The target is a Bacteroides protein annotated as type IV secretion protein Rhs, and the sequence here may be just one domain of it. The site is a surface of β-strands with small and hydrophobic side chains, bordered by an acidic loop. The binder is a nanobody, with three variable loops (CDR1 to CDR3) on a framework.

Target sequence: MKTLKNLFSIFCFLLATNIAFTSCSSKEEVEEISDYATQVQGVYTGKLYVDNTVIEDPYYITIARISSTVVTVAAEFYDDGMENYNVEYSNGQYYLRSDTSSGITITINGKNITINFLNNAGTMTSFYGKKD

Starting nanobody: QVKLEESGGGLVQAGGSLRLSCAASGRTSSIYIMGWFRQTPGKERELVAAIRWSSGSTHYADSVKGRFTISRDNAKSTVYLQMNSLKPEDTAVYYCAALDLRSPTWYWGPGTQVTVSS

Predicted starting complex, target first:
Amino acid sequence: MKTLKNLFSIFCFLLATNIAFTSCSSKEEVEEISDYATQVQGVYTGKLYVDNTVIEDPYYITIARISSTVVTVAAEFYDDGMENYNVEYSNGQYYLRSDTSSGITITINGKNITINFLNNAGTMTSFYGKKD
Amino acid sequence: QVKLEESGGGLVQAGGSLRLSCAASGRTSSIYIMGWFRQTPGKERELVAAIRWSSGSTHYADSVKGRFTISRDNAKSTVYLQMNSLKPEDTAVYYCAALDLRSPTWYWGPGTQVTVSS
């Protein structure tokens, strides 16, 4: 009786972990586990540079979630005020990638964000900020 | 909080036009961007058009450029989407959205259905 119950419990546990993983790991849990956008969303405060010269301090950018892997980055340096990005995670860092080749690099490590791009004059613009 | 209410959705023949409206209420003084997203079943929301609140500068998805026009009335805290030359692939739920620069979240309306029949 106890041996059969123990075997049944082990089999139910293994089947339940497989079935429960499928059932308990619903798309909601999978979305939460893979919800990169929530991890990077926030207001970031830092300094804006052109060719290593601070041109604005403090400077603010906002990252707002659209979906689990898509965010808006809002900042005054965008002509339209914002751009949307896919959020990827690799080697302990988040990368924000555009479907269009914008020439902008956005990486997030913990609370720290780095943004680099060539402005219209062909000079390097950089933002180094920290999530508030 | 910002509250958004859309209107103007419906059924229209291909080649026709619709005008969507979205009124914002609540804490509207800090709105940075307002715009429209759309979503079809089984797909993620996609940006359709956005307008930078202070300047009126506009942003459009490539699929709607030349056909859709976003505009604003700052006094009424309202954004409009004029949709012309509608195609069946424009069929979606259209969501009004607002972004506050100092808040890391989009505010979403409940959505309005647009259906373009061939």

Numbering is sequential along each chain and follows no antibody scheme. All structures and outcomes are predictions rather than measurements, and real binding may differ. Each step makes one change to the template, meaning the best design so far.

## Step 1: Thr105Val

The binder's Thr105, in CDR3, only grazes the target's Ala64. As a result of Thr105Val, predicted affinity is neither gained nor lost, and the template stays. Valine grazes Ala64 too. Nearby, the binder's Arg102 gains a salt bridge to target Asp132, while its Pro104 loses a backbone hydrogen bond to target Gln41. Valine has threonine's shape without the hydroxyl, so that group seems dispensable.

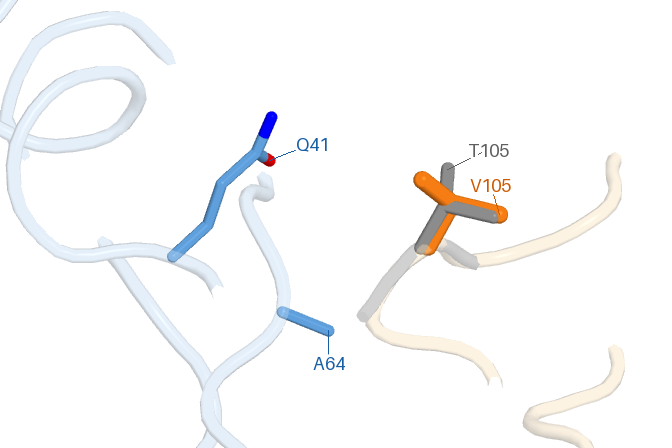
Thr105Val beside target Gln41 and Ala64, with the old side chain gray, the new one orange and target residues blue. Each close-up shows one of several predicted models, with close polar atoms joined by dashes; the text counts only contacts that most of the models share.

## Step 2: Pro104Leu

The binder's Pro104, also in CDR3, rests against target Gly42 and Val43, and its backbone hydrogen-bonds to Gln41. The Pro104Leu variant is predicted to be a far worse binder than the template. It has no reliable placement on the target, so its contacts cannot be read. Proline's ring restricts the backbone and may hold the loop in a shape that fits.

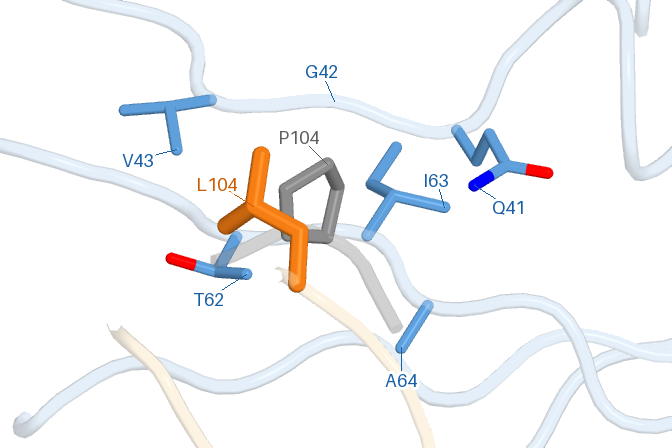
Pro104Leu with target Gln41, Gly42, Val43, Thr62, Ile63 and Ala64.

## Step 3: Arg102Ile

Arg102 in the binder's CDR3 brushes target Val43. If the template is changed by Arg102Ile, it is expected to bind less strongly. Isoleucine makes no lasting contact. The binder's Leu101 and Pro104 now lean on target Thr62, but Pro104 loses its hydrogen bond to Gln41. A shorter, branched side chain may settle the loop differently, and losing a positive charge may matter against an acidic target.

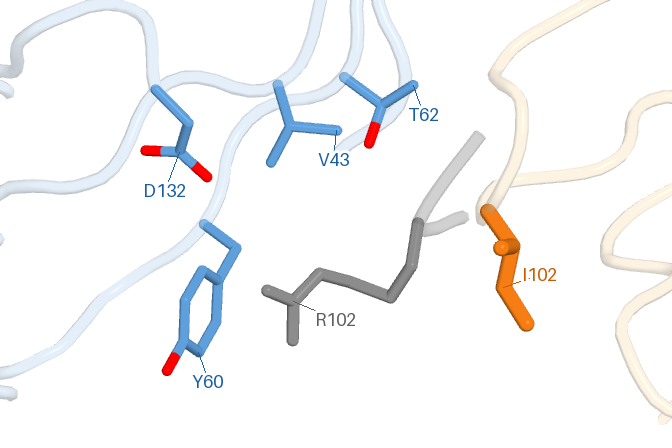
Arg102Ile with target Val43, Tyr60, Thr62 and Asp132.

## Step 4: His59Tyr

His59, in the binder's CDR2, hydrogen-bonds to target Asp80 and lies against both Asp80 and Met82. Predicted binding after His59Tyr is greatly reduced. Tyrosine only skims Asp80, without the hydrogen bond or the Met82 contact, and the binder's Trp106 comes away from target Ala64. Histidine donates hydrogen bonds directly from its compact ring, whereas tyrosine's hydroxyl sits farther out and probably overshoots the partner.

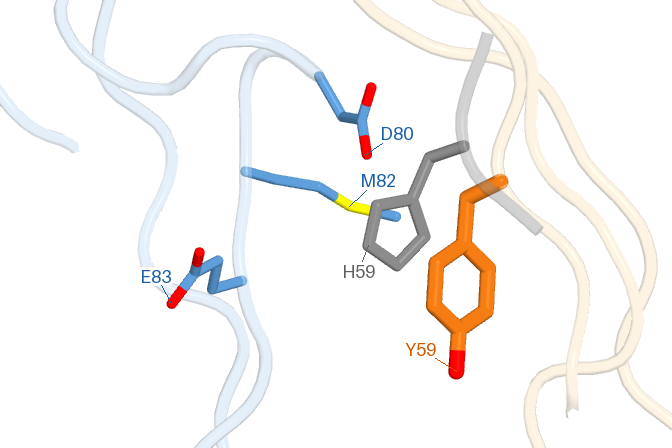
His59Tyr with target Asp80, Met82 and Glu83.

## Step 5: Tyr32Leu

The binder's Tyr32, in CDR1, lies against target Ala74 and Gly81 and hydrogen-bonds to the backbone of Ala75 and Gly81. Consider Tyr32Leu, which is predicted to worsen binding sharply. The model finds no convincing arrangement for the complex. Leucine keeps hydrophobic bulk but has neither a flat ring nor a hydroxyl, and both plausibly suit a patch where small residues leave the target's backbone exposed.

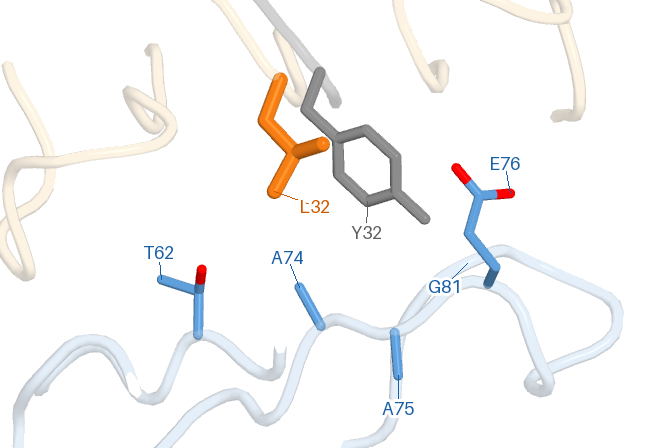
Tyr32Leu with target Thr62, Ala74, Ala75, Glu76 and Gly81.

## Step 6: Pro104Thr

This step returns to the binder's Pro104, which meets target Gln41, Gly42 and Val43. The computed result for Pro104Thr is much weaker binding, again with no dependable placement. A small polar residue fares as poorly as the larger, greasy leucine, which suggests that proline's ring and its hold on the backbone are what count.

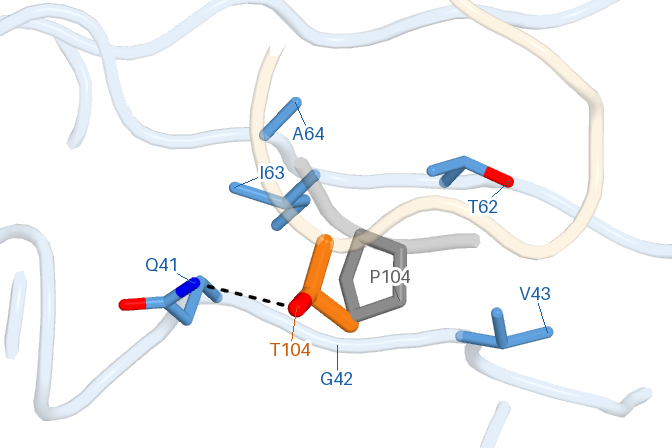
Pro104Thr with target Gln41, Gly42, Val43, Thr62, Ile63 and Ala64.

## Step 7: Ser57Thr

Ser57 in the binder's CDR2 hydrogen-bonds to target Asp80. With Ser57Thr, predicted affinity stays about level, and serine is kept. Threonine rests against Asp80 without forming the bond. Either the added packing compensates, or this hydrogen bond is worth little, as is common where water competes for the same partners.

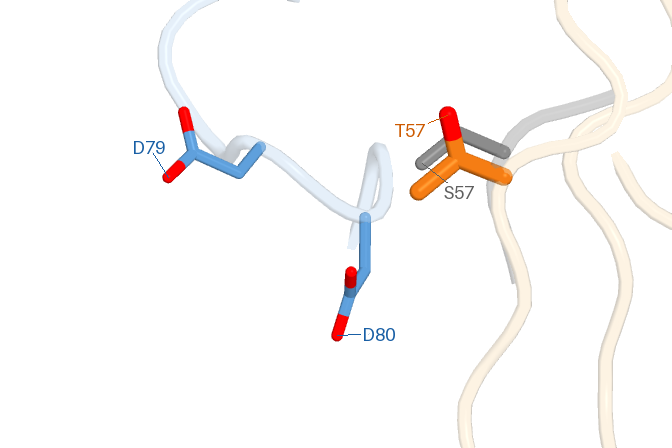
Ser57Thr with target Asp79 and Asp80.

## Step 8: Leu101Ser

The binder's Leu101, in CDR3, hydrogen-bonds through its backbone to target Thr62. The Leu101Ser variant is modelled as a worse binder than the template. Serine keeps only a faint touch on Thr62, although the binder's Arg52 gains contact with target Asp80. Serine has the same backbone groups, so leucine's bulk probably helps position them. A side chain can matter even when the backbone makes the contact.

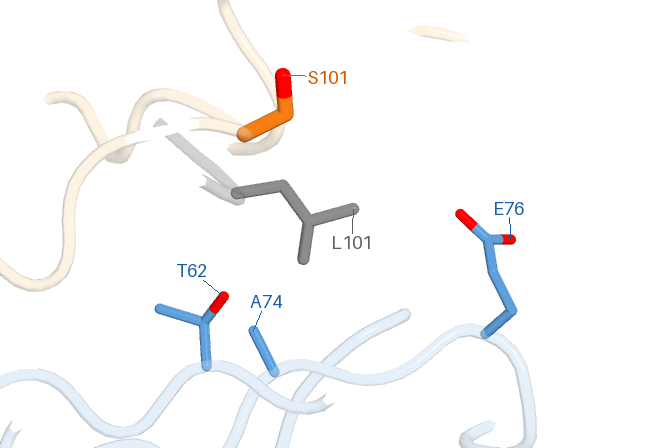
Leu101Ser with target Thr62, Ala74 and Glu76.

## Step 9: Tyr32Ala

The binder's Tyr32, which covers target Ala74 and Gly81 and bonds to the backbone there, is now trimmed to a methyl group. With Tyr32Ala, the nanobody is expected to bind far less strongly. As with leucine, no trustworthy complex emerges. Both replacements remove the ring and hydroxyl together, so tyrosine looks important, but the share of each part remains unknown.

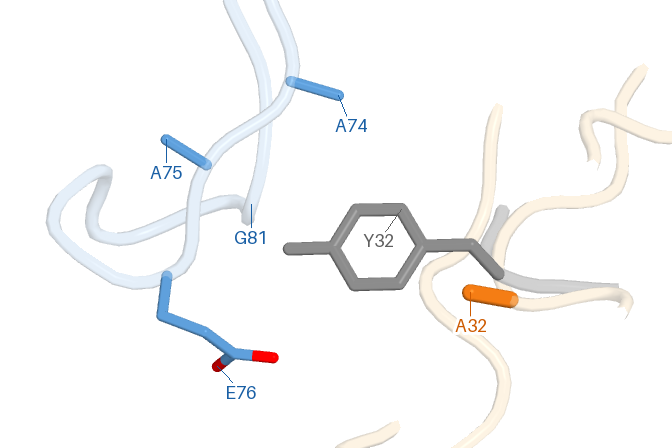
Tyr32Ala with target Ala74, Ala75, Glu76 and Gly81.

## Step 10: Arg52Lys

Arg52 in the binder's CDR2 forms a salt bridge with target Glu76, hydrogen-bonds to the backbone of Tyr78 and lies against Gly81. Predicted binding after Arg52Lys is improved, and this variant becomes the template. Lysine keeps the salt bridge and the Gly81 contact but gives up the bond to Tyr78. The contacts alone do not explain the gain. Perhaps a slimmer, flexible side chain brings its charge to the acidic loop more comfortably.

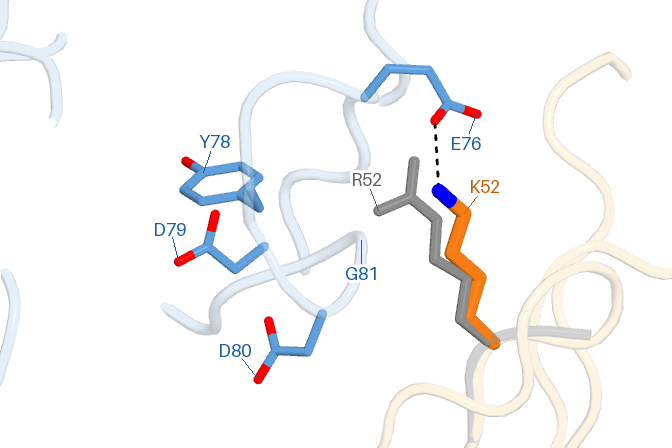
Arg52Lys with target Glu76, Tyr78, Asp79, Asp80 and Gly81.

## Step 11: Ser55Asp

The binder's Ser55, in CDR2, has no lasting contact with the target. Consider Ser55Asp, which is predicted to leave binding about where it is, so the template stands. Aspartate makes no steady contact either. The new negative charge is probably too far from the target's acidic loop to be repelled much.

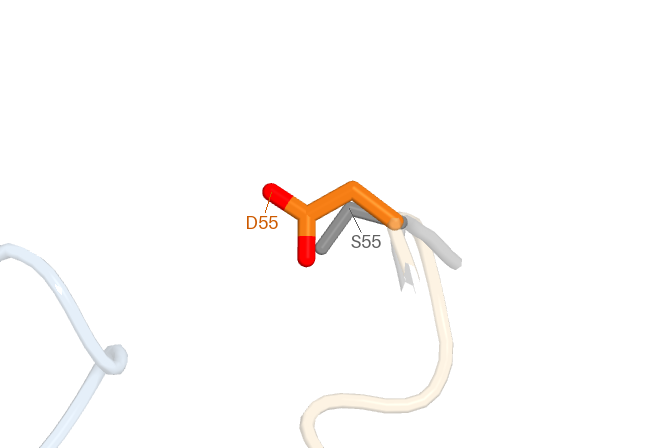
Ser55Asp, with no target residue near enough to be drawn.

## Step 12: Trp106Gln

In the current template, Trp106 of the binder's CDR3 hydrogen-bonds to target Thr72 and presses against Thr72 and Met82. The computed result for Trp106Gln is much weaker binding. The variant cannot be placed on the target with any confidence. Glutamine can also donate a hydrogen bond, so the likelier loss is tryptophan's broad, rigid ring covering the strands.

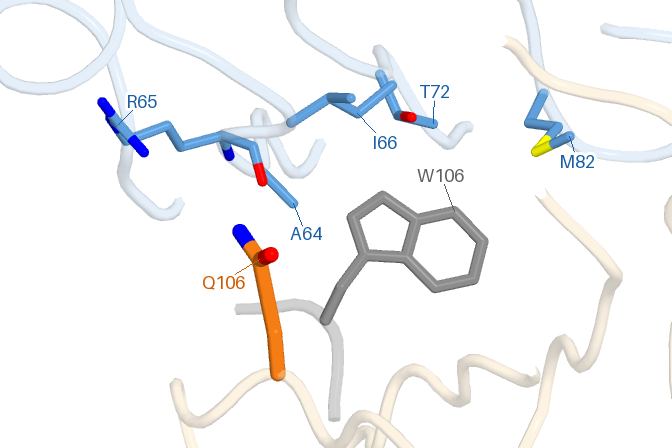
Trp106Gln laid onto the template's pose, with target Ala64, Arg65, Ile66, Thr72 and Met82.

## Step 13: Asp100Glu

Asp100 in the binder's CDR3 makes no steady contact with the target. As a result of Asp100Glu, predicted affinity is gained, and the change joins Lys52 in the template. Glutamate stays off the target too, but its neighbors shift. The binder's Leu99 now meets target Ala64 and its Arg102 meets Tyr60, while Pro104 leaves Val43. The effect is probably indirect, with the extra methylene letting CDR3 settle differently.

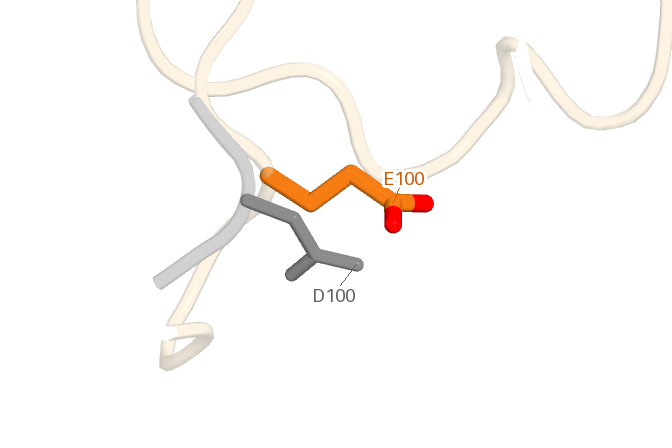
Asp100Glu, with no target residue close enough to appear.

## Step 14: Arg102Thr

The binder's Arg102 now lies against target Tyr60. The Arg102Thr variant is predicted to be a worse binder than the template. Threonine only brushes target Val43 and Thr62. The binder's Ile33 gains contact with Gly81, and its Leu101 touches Ala74 and bonds to Thr62, but its Tyr32 loses a hydrogen bond to Glu76. Like isoleucine earlier, threonine is short, branched and uncharged, so arginine's reach or charge seems useful.

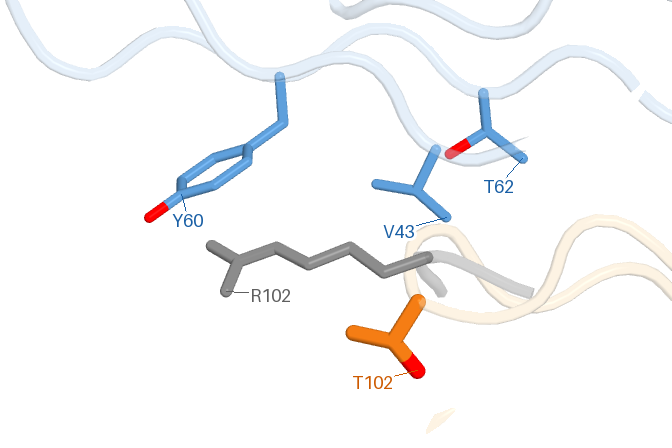
Arg102Thr with target Val43, Tyr60 and Thr62.

## Step 15: Ile33Leu

Ile33 in the binder's CDR1 sits against target Met82. If the template is changed by Ile33Leu, it is expected to bind about as strongly, and isoleucine stays. Leucine makes the same contact. Methionine is flexible and can likely accommodate either of these equally sized hydrophobic side chains.

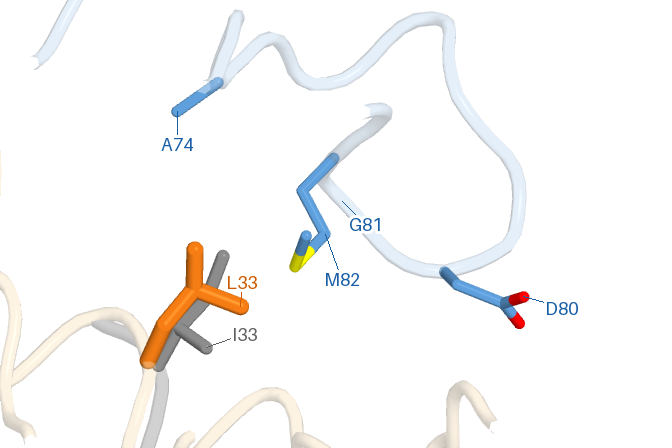
Ile33Leu with target Ala74, Asp80, Gly81 and Met82.

## Step 16: Thr58Val

The binder's Thr58, in CDR2, is only just within reach of target Asp80. Predicted binding after Thr58Val is essentially unchanged, as is the template. Valine is just as marginal to the interface. The hydroxyl forms no bond with the target, which is presumably why a methyl can replace it.

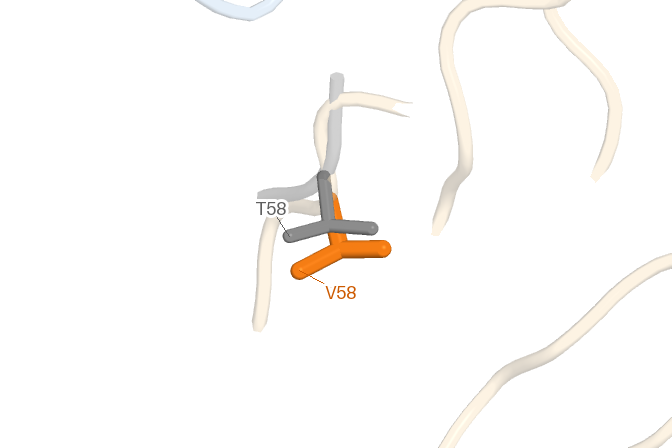
Thr58Val, with no target residue drawn because none is close enough.

## Step 17: Leu99Phe

Leu99 in the binder's CDR3 rests on target Ala64. Consider Leu99Phe, which is predicted to worsen binding severely. Phenylalanine touches target Thr62 and Ala74 as well as Ala64, and the binder's Leu101 regains its backbone bond to Thr62. These added contacts do not explain the loss. The larger, rigid ring may crowd the interface or strain CDR3, and touching more residues need not mean fitting better.

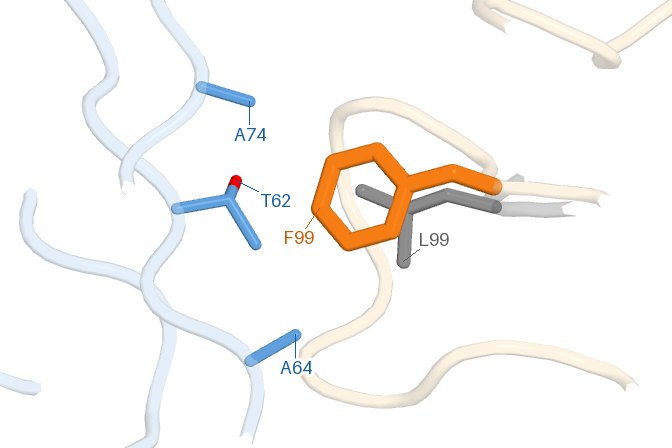
Leu99Phe with target Thr62, Ala64 and Ala74.

## What this target wants from a binder

The best design carries Arg52Lys and Asp100Glu. It is predicted to bind far better than the starting nanobody, and its interface is modelled with confidence.

Final nanobody: QVKLEESGGGLVQAGGSLRLSCAASGRTSSIYIMGWFRQTPGKERELVAAIKWSSGSTHYADSVKGRFTISRDNAKSTVYLQMNSLKPEDTAVYYCAALELRSPTWYWGPGTQVTVSS

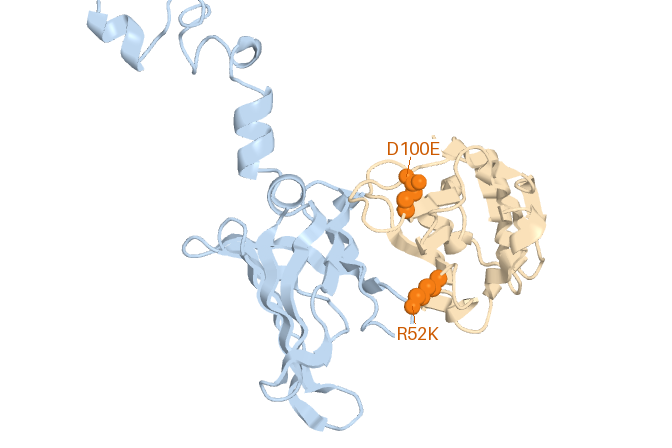
The whole final complex, with the target pale blue, the binder pale orange and the side chains that differ from the start as orange spheres.

At the target's acidic loop, the predictions favor well-placed hydrogen-bond donors and a positive charge. The binder's Tyr32 covers target Ala74 and Gly81 and bonds to Glu76 and the Gly81 backbone. Its His59 bonds to Asp80, and at position 52 lysine is preferred to arginine for the salt bridge with Glu76.

Across the strands, the predictions favor close-fitting shapes in CDR3: Trp106 on target Thr72, Pro104 at Gln41 and Gly42, Leu99 on Ala64 and the long Arg102 on Tyr60. Leucine does better than serine at binder position 101, and glutamate better than aspartate at 100, probably by shaping the loop. Either isoleucine or leucine at 33 suits target Met82. The framework's Phe37, Glu44 and Leu47 touch target Ile66, Ser67 and Met82 respectively, but their importance is untested.

The changes to avoid, according to the predictions, are removing the rings of the binder's Tyr32, Pro104 or Trp106, placing larger aromatics at 59 or 99, and shortening Leu101 or Arg102. Binder positions 55, 57, 58 and 105 accept the modest changes tried there, with no clear predicted benefit.